How do you grip a protein surface where greasy side chains lie among charged ones, beside a loop with exposed backbone? That is the problem posed by our target, a bacterial PIN domain-containing protein. All the structures and binding outcomes we will discuss are computed, and none is measured.

Here is the target: MITLDTHVIIWHALQPEKITSRVRKLIDQANEIGEILIADISLWEIAMLMSKGRLVVDTTYPEFIRLIQTANRYVIQAITPEIADLSASLGTEINLDPADRLICATSIIKGAPLITADANLRSAKMVKTIW

And here is our starting minibinder: QEEEHYNMKEVVETFKIVEKLIEKKAKGISEEEVKRKIRKAARLLFEYARKHEKFNAEEFLKYFKSQ

Folding the sequences together gives this model.
Amino acid sequence: MITLDTHVIIWHALQPEKITSRVRKLIDQANEIGEILIADISLWEIAMLMSKGRLVVDTTYPEFIRLIQTANRYVIQAITPEIADLSASLGTEINLDPADRLICATSIIKGAPLITADANLRSAKMVKTIW
Amino acid sequence: QEEEHYNMKEVVETFKIVEKLIEKKAKGISEEEVKRKIRKAARLLFEYARKHEKFNAEEFLKYFKSQ
Repeated sequence: MITLDTHVIIWHALQPEKITSRVRKLIDQANEIGEILIADISLWEIAMLMSKGRLVVDTTYPEFIRLIQTANRYVIQAITPEIADLSASLGTEINLDPADRLICATSIIKGAPLITADANLRSAKMVKTIW
Repeated sequence: QEEEHYNMKEVVETFKIVEKLIEKKAKGISEEEVKRKIRKAARLLFEYARKHEKFNAEEFLKYFKSQ
């Protein structure tokens, strides 16, 4: 099982050339067996990116998200008390952005390595990352 | 944050058509099999859209029906 960060979700759907061939194969393999984990906060981040005009997709958020959730076998992991507690405890190695902290906590609690290109997350020792 | 721009309107509308085609032919198959067919169709739709600079719904529907 693997966890995708929010940008990797978007890139895999819309711009797979921004993902390495190694990572694309790992995502496609996990997709075949229904082992792609998504932190539910990533769904909110996509909505905010569209709302702020930073992700411009010429359809509505509900239609866009329905299409990508239909095309992929995502397991959506809700924020649990354990995930919330860990996200608050990650310290300053993970930046203060709530979404990054919740995604990392989800990855750690579920034992699902995080697919991310973010250099800060990739250098953090508390989360296992793949790129 | 980066601005990303994507033309998805025709892709979404084409997916709705394909979804209805699969559901119309769903007699005698399980709900899970219908969902699997719809998922496969959505993946083909994204793959087709990525390979072509301009998405053409009629060309995709021809391609889809040949699969």

The binder lays its opening loop along target Val56 to Asp58, its first helix against target Glu63 to Thr70, and its second helix over target Ala71. Each trial mutates the current lead, meaning the best binder so far.

## Trial 1: Positions 6 and 15

Looking at Tyr6 to Gln with Phe15 to Leu, the predicted binding verdict is neutral. Gln6 gives up tyrosine's packing and backbone pairing, but binder Glu3 now pairs with target Arg54 and Val56, perhaps compensating. Leu15 still covers target Leu67 and Thr70. We keep the starting design.

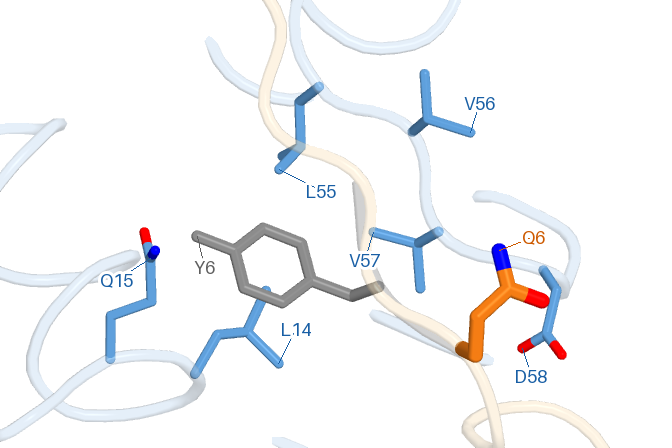
Tyr6 to Gln, old side chain gray and new orange, with target Leu14, Gln15 and Leu55 to Asp58 in blue. These views use one predicted model apiece and draw its polar contacts as dashes; the description keeps to bonds found in a majority of the models.

## Trial 2: Positions 39 and 42

Under Arg39 to Glu and Ala42 to Glu, predicted binding is severely impaired. Both original residues rest against target Ala71, and the variant cannot be placed reliably. Crowding a carboxylate into alanine's small space is one plausible cause.

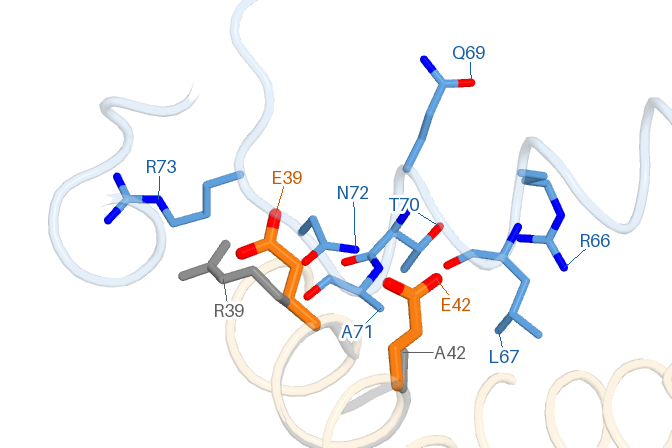
Ala42 to Glu and Arg39 to Glu, overlaid on the earlier pose, near target Thr70, Ala71 and Arg73.

## Trial 3: Positions 2 and 12

The thing to know about Glu2 to Asp with Val12 to Ser is that it weakens the modelled interaction. Asp2 only grazes target Arg54. Ser12 trades valine's packing against target Thr59 and Glu63 for a hydrogen bond to Glu63, probably a poor exchange when water competes for that bond.

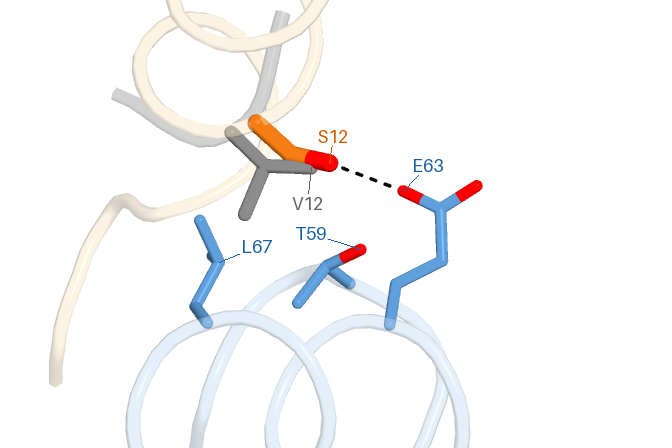
Val12 to Ser beside target Thr59, Glu63 and Leu67.

## Trial 4: Positions 15 and 19

Looking at Phe15 to Val with Glu19 to Asp, the computed verdict is strongly unfavorable. Phe15 lies across target Arg66, Leu67 and Thr70, while Glu19 forms a salt bridge with Arg66. Shorter side chains may fail to reach, though we have no dependable structure to check.

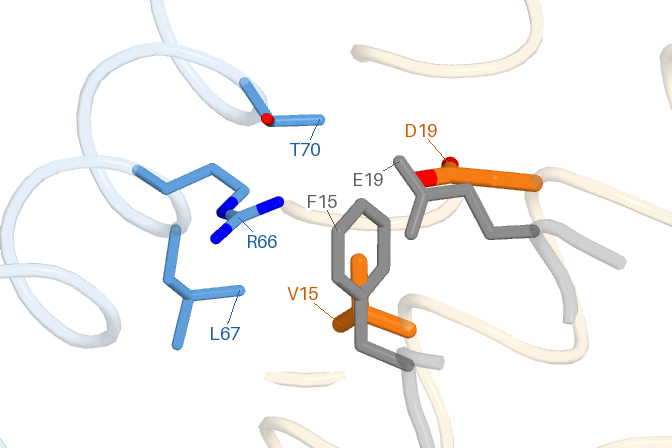
Phe15 to Val and Glu19 to Asp beside target Arg66, Leu67 and Thr70.

## Trial 5: Positions 3, 8, 11 and 15

Under Glu3 to Pro, Met8 to His, Val11 to Trp and Phe15 to Tyr, predicted binding is badly impaired. No convincing complex emerges. Met8 and Phe15 normally meet target Leu14 and Leu67 respectively, so added polarity could hurt, as could tryptophan's bulk or proline's rigidity.

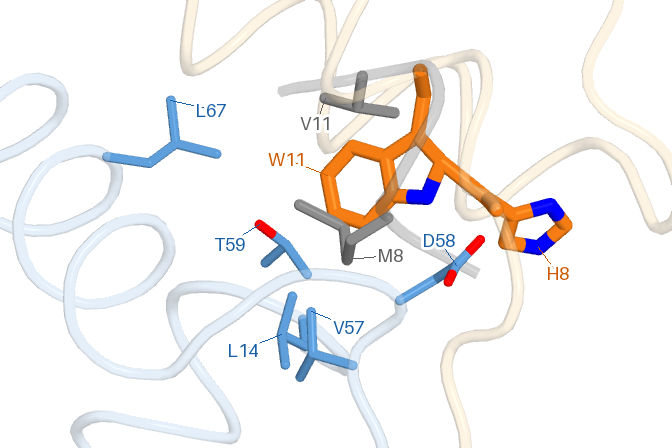
Met8 to His and Val11 to Trp near target Leu14, Val57 and Leu67.

## Trial 6: Positions 1 and 5

The thing to know about Gln1 to Met with His5 to Lys is that it leaves predicted binding essentially alone. Lys5 keeps histidine's contact with target Val56, and Met1 newly reaches target Ile10 and Trp11. The contacts don't explain why that brings no gain. Neither mutation is kept.

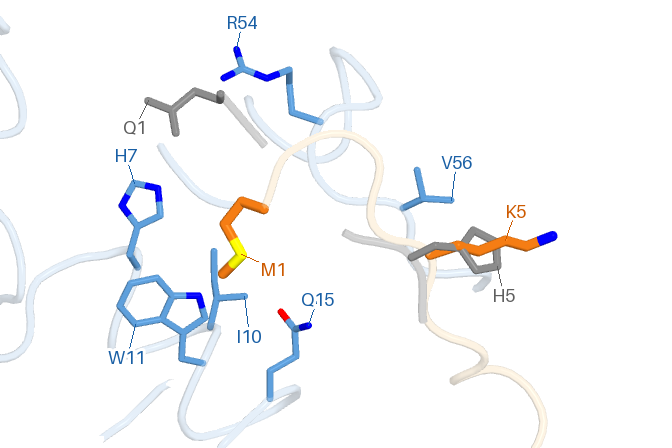
Gln1 to Met and His5 to Lys near target Ile10, Trp11 and Val56, with the old binder overlaid on the new pose.

## Trial 7: Positions 19 and 50

Looking at Glu19 to Phe with Arg50 to Lys, the predicted verdict is unfavorable. Phe19 forfeits the salt bridge to target Arg66. Lys50 stays against target Pro16 but loses arginine's hydrogen bonds to the backbone of target His12 and Ala13. Either loss could matter.

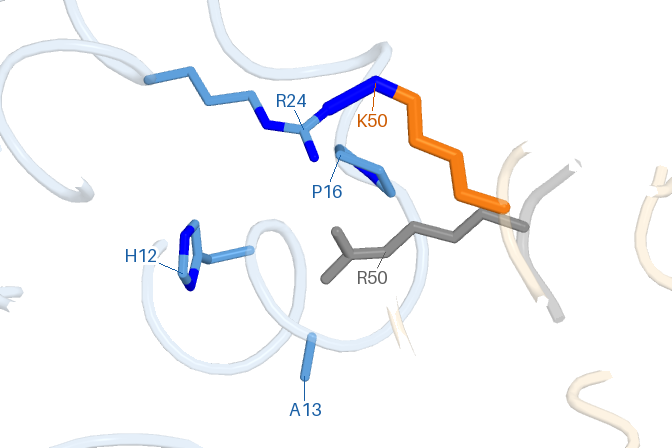
Arg50 to Lys beside target His12, Ala13, Pro16 and Arg24.

## Trial 8: Positions 2, 6, 8 and 43

Under Glu2 to Phe, Tyr6 to Ser, Met8 to Leu and Arg43 to Gln, predicted binding is improved. Where glutamate had no lasting contact, Phe2 nestles among target His7, Ile10, Trp11, Leu49 and Leu55. Leu8 extends methionine's packing to target Thr59 and Phe64.

Ser6 largely lets go, with binder His5 taking over the backbone pairing, and Gln43 drops arginine's links to target Asn31 and Glu32. Burying more nonpolar surface plausibly outweighs those losses, though we cannot credit one mutation. All four enter the current lead.

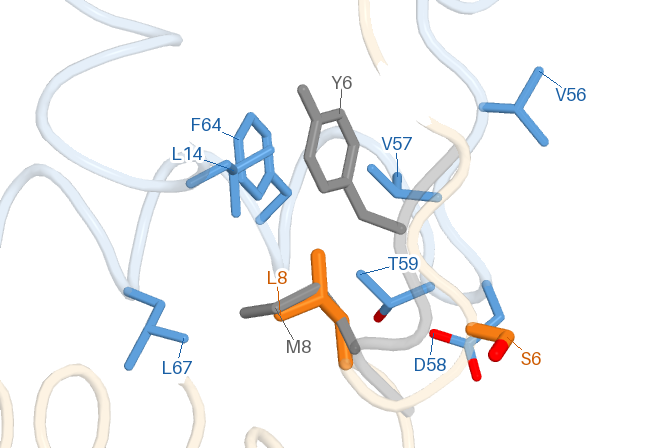
Met8 to Leu and Tyr6 to Ser near target Leu14, Val56 to Thr59 and Phe64.

## Trial 9: Positions 5 and 8

The thing to know about His5 to Asn with Leu8 to Ala is that modelled binding hardly changes. Both shed packing, including against target Leu14, but retain their backbone hydrogen bonds to the target loop. Perhaps the main chain does much of the work here. The current lead stays.

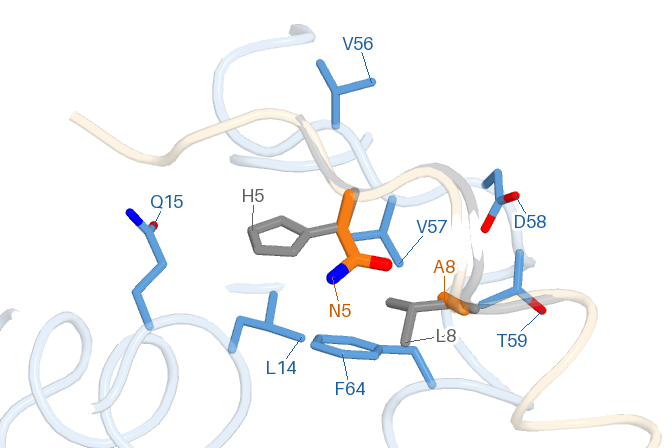
His5 to Asn and Leu8 to Ala near target Leu14 and Val56 to Thr59.

## Trial 10: Positions 39 and 46

Looking at Arg39 to Leu with Phe46 to Asp, the computed verdict is strongly unfavorable. Arg39 had touched target Ala71 and Arg73, and Phe46 had covered target Leu67, Ile68 and Ala71. The variant's placement is uncertain, but putting a charge on that greasy patch is probably costly.

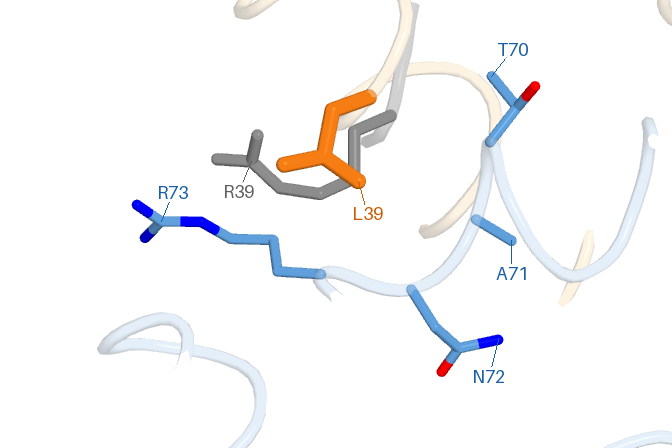
Arg39 to Leu beside target Thr70 to Arg73.

## Trial 11: Positions 2, 5, 7 and 15

Under Phe2 to His, His5 to Asn, Asn7 to Ile and Phe15 to Met, predicted binding is greatly impaired. His2 abandons the patch around target Trp11, and Met15 holds only target Leu67. These look the likelier causes, since Asn5 was tolerated earlier and position 7 only brushes the target either way.

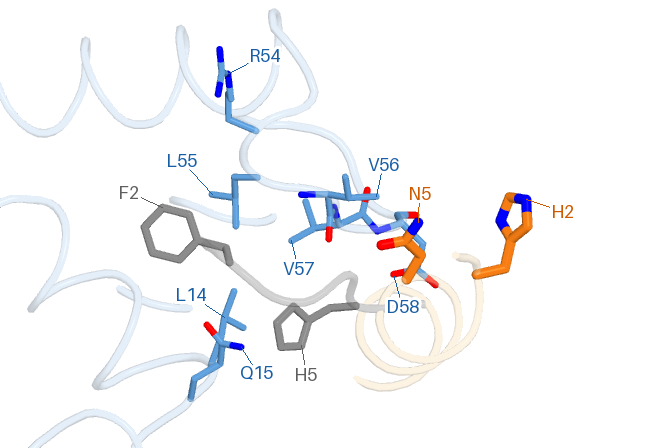
His5 to Asn and Phe2 to His with target Leu14, Gln15 and Arg54 to Asp58.

## Trial 12: Positions 1, 2, 4 and 9

The thing to know about Gln1 to Ser, Phe2 to Pro, Glu4 to Gly and Lys9 to Glu is that together they sharply weaken the modelled interaction. Ser1 and Pro2 merely skim target Gln15, and Gly4 releases target Val56, while Glu9 still holds target Asp58. Losing phenylalanine's packing is again a suspect.

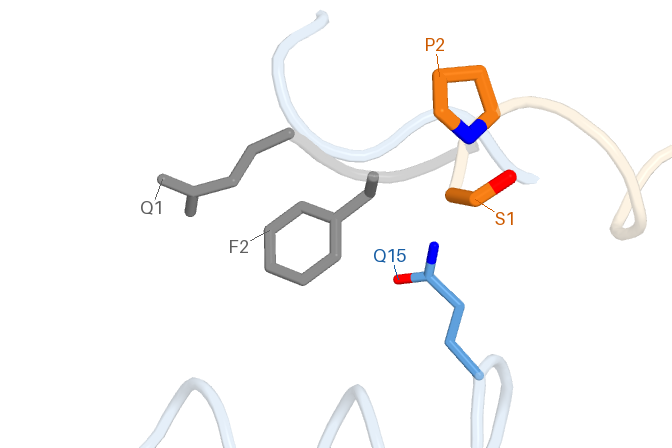
Phe2 to Pro and Gln1 to Ser near target Gln15, with the old binder overlaid on the new pose.

## Trial 13: Positions 15 and 19 revisited

Looking at Phe15 to Val with Glu19 to Asp in our newer lead, the predicted verdict is again strongly unfavorable. This time we can inspect the contacts. Val15 reaches only target Leu67, and Asp19 loses target Arg66, supporting the idea that length matters even when chemical character is conserved.

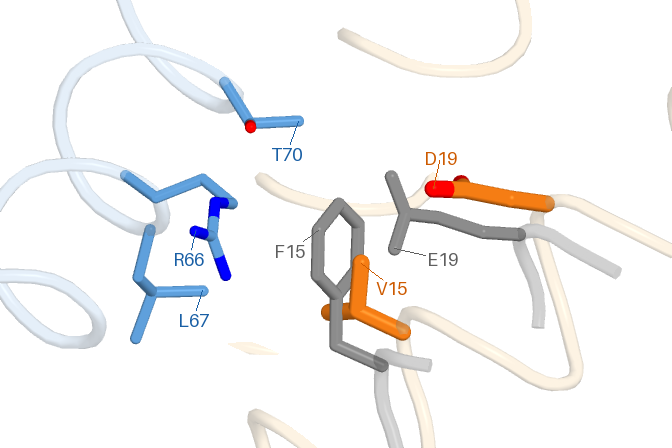
Phe15 to Val and Glu19 to Asp with target Arg66, Leu67 and Thr70.

## Trial 14: Positions 2, 4, 9 and 46

Under Phe2 to Met, Glu4 to Gln, Lys9 to Arg and Phe46 to Ser, computed binding is severely impaired. There is no trustworthy arrangement to examine. Removing the rings that cover target Trp11 and Ile68 may loosen separate parts of the interface at once.

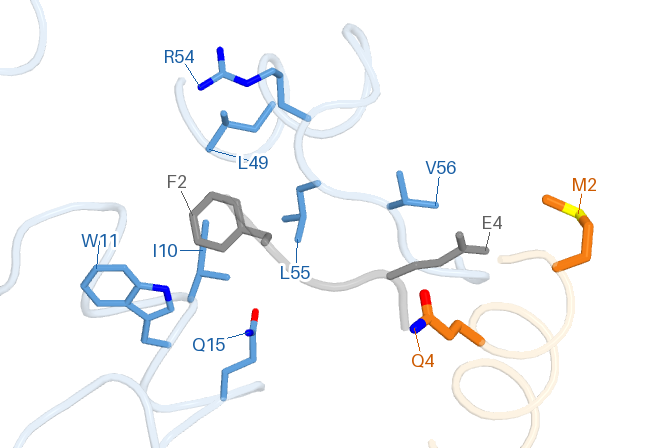
Phe2 to Met and Glu4 to Gln, overlaid on the earlier pose, near target Ile10, Trp11, Leu55 and Val56.

## Trial 15: Positions 9 and 46

The thing to know about Lys9 to Glu with Phe46 to Leu is that it strengthens the predicted interaction. Leu46 releases target Ala71 but keeps Leu67 and Ile68. Nearby, binder Glu47 gains a salt bridge to target Arg24, and binder Arg50 bonds to the backbone of target His12, so leucine may let the helix settle better. Glu9 keeps its backbone bond to target Asp58 despite their like charges. Both mutations join the current lead.

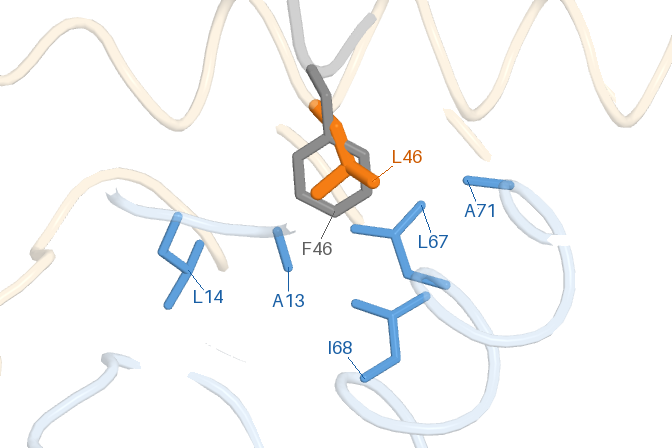
Phe46 to Leu among target Ala13, Leu14, Leu67, Ile68 and Ala71.

## Trial 16: Positions 7 and 50

Looking at Asn7 to Arg with Arg50 to Phe, the modelled verdict is unfavorable. Position 7 loses its backbone hydrogen bond with target Asp58. Phe50 cannot supply arginine's bonds to target His12 and Ala13, and binder Glu47 loses its salt bridge. This region seems to prefer polar partners.

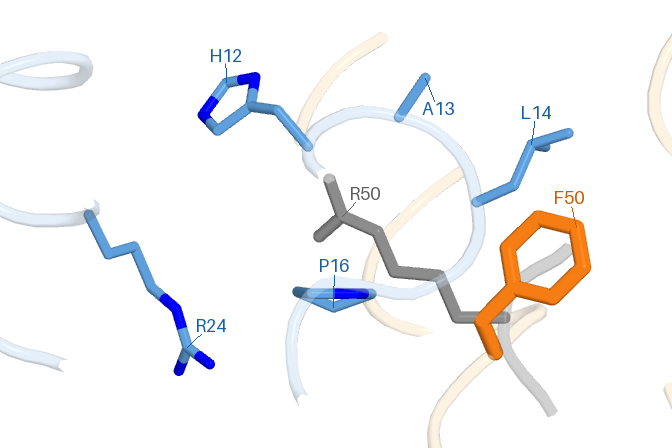
Arg50 to Phe beside target His12 to Leu14, Pro16 and Arg24.

## Trial 17: Positions 9, 43, 46 and 63

Under Glu9 to Lys, Gln43 to Arg, Leu46 to Phe and Tyr63 to Phe, predicted binding is greatly impaired. Arg43 regains target Glu32, Phe46 regains target Ala71, and binder Phe63 stays off the interface. Binder Phe2 and Phe15 lose some packing, but the contacts don't explain so large a drop.

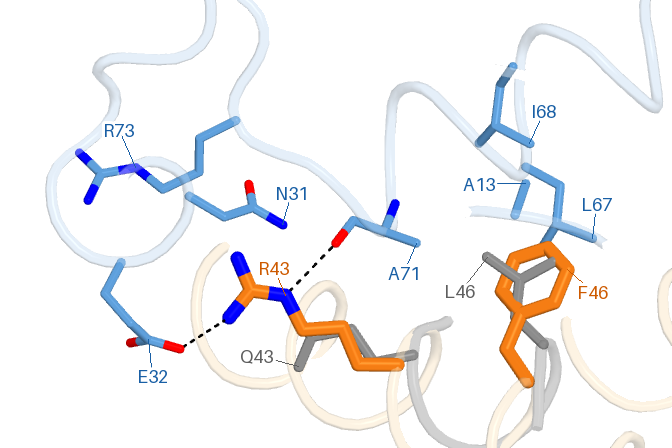
Leu46 to Phe and Gln43 to Arg near target Glu32, Leu67, Ile68 and Ala71.

## What this target wants

The best design comes from trial 15, and its predicted binding is far better than the starting binder's. It carries Glu2 to Phe, Tyr6 to Ser, Met8 to Leu, Lys9 to Glu, Arg43 to Gln and Phe46 to Leu.

Here is its sequence: QFEEHSNLEEVVETFKIVEKLIEKKAKGISEEEVKRKIRKAAQLLLEYARKHEKFNAEEFLKYFKSQ

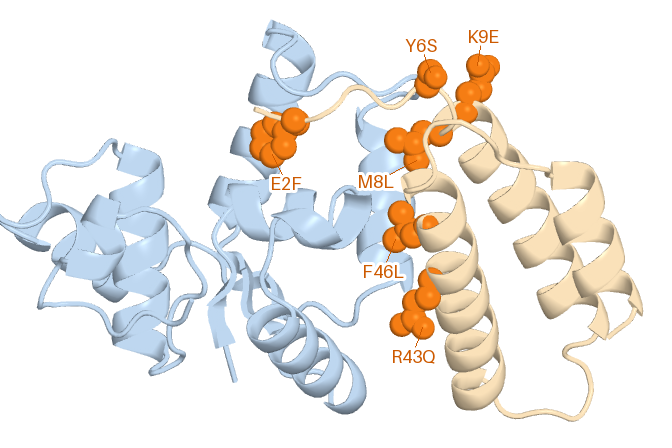
The final complex, target pale blue and binder pale orange, with side chains that differ from the start as orange spheres.

The predictions favor hydrophobic anchors spread along the binder: Phe2 against the patch around target Trp11, Val12 against target Thr59, Phe15 across target Leu67 and Thr70, and Leu46 on target Leu67 and Ile68. They also favor backbone bonding to target Val56 and Asp58, with some side-chain freedom at binder positions 5 and 8. Around these, they favor long polar residues, with Glu19 reaching target Arg66 and Arg50 bonding to target backbone.

Because the mutations came in groups, each preference is an inference. Still, the predictions argue against replacing Phe2, shortening positions 15 and 19 together, putting acids at 39 and 42, or placing small polar side chains at 12 or 46.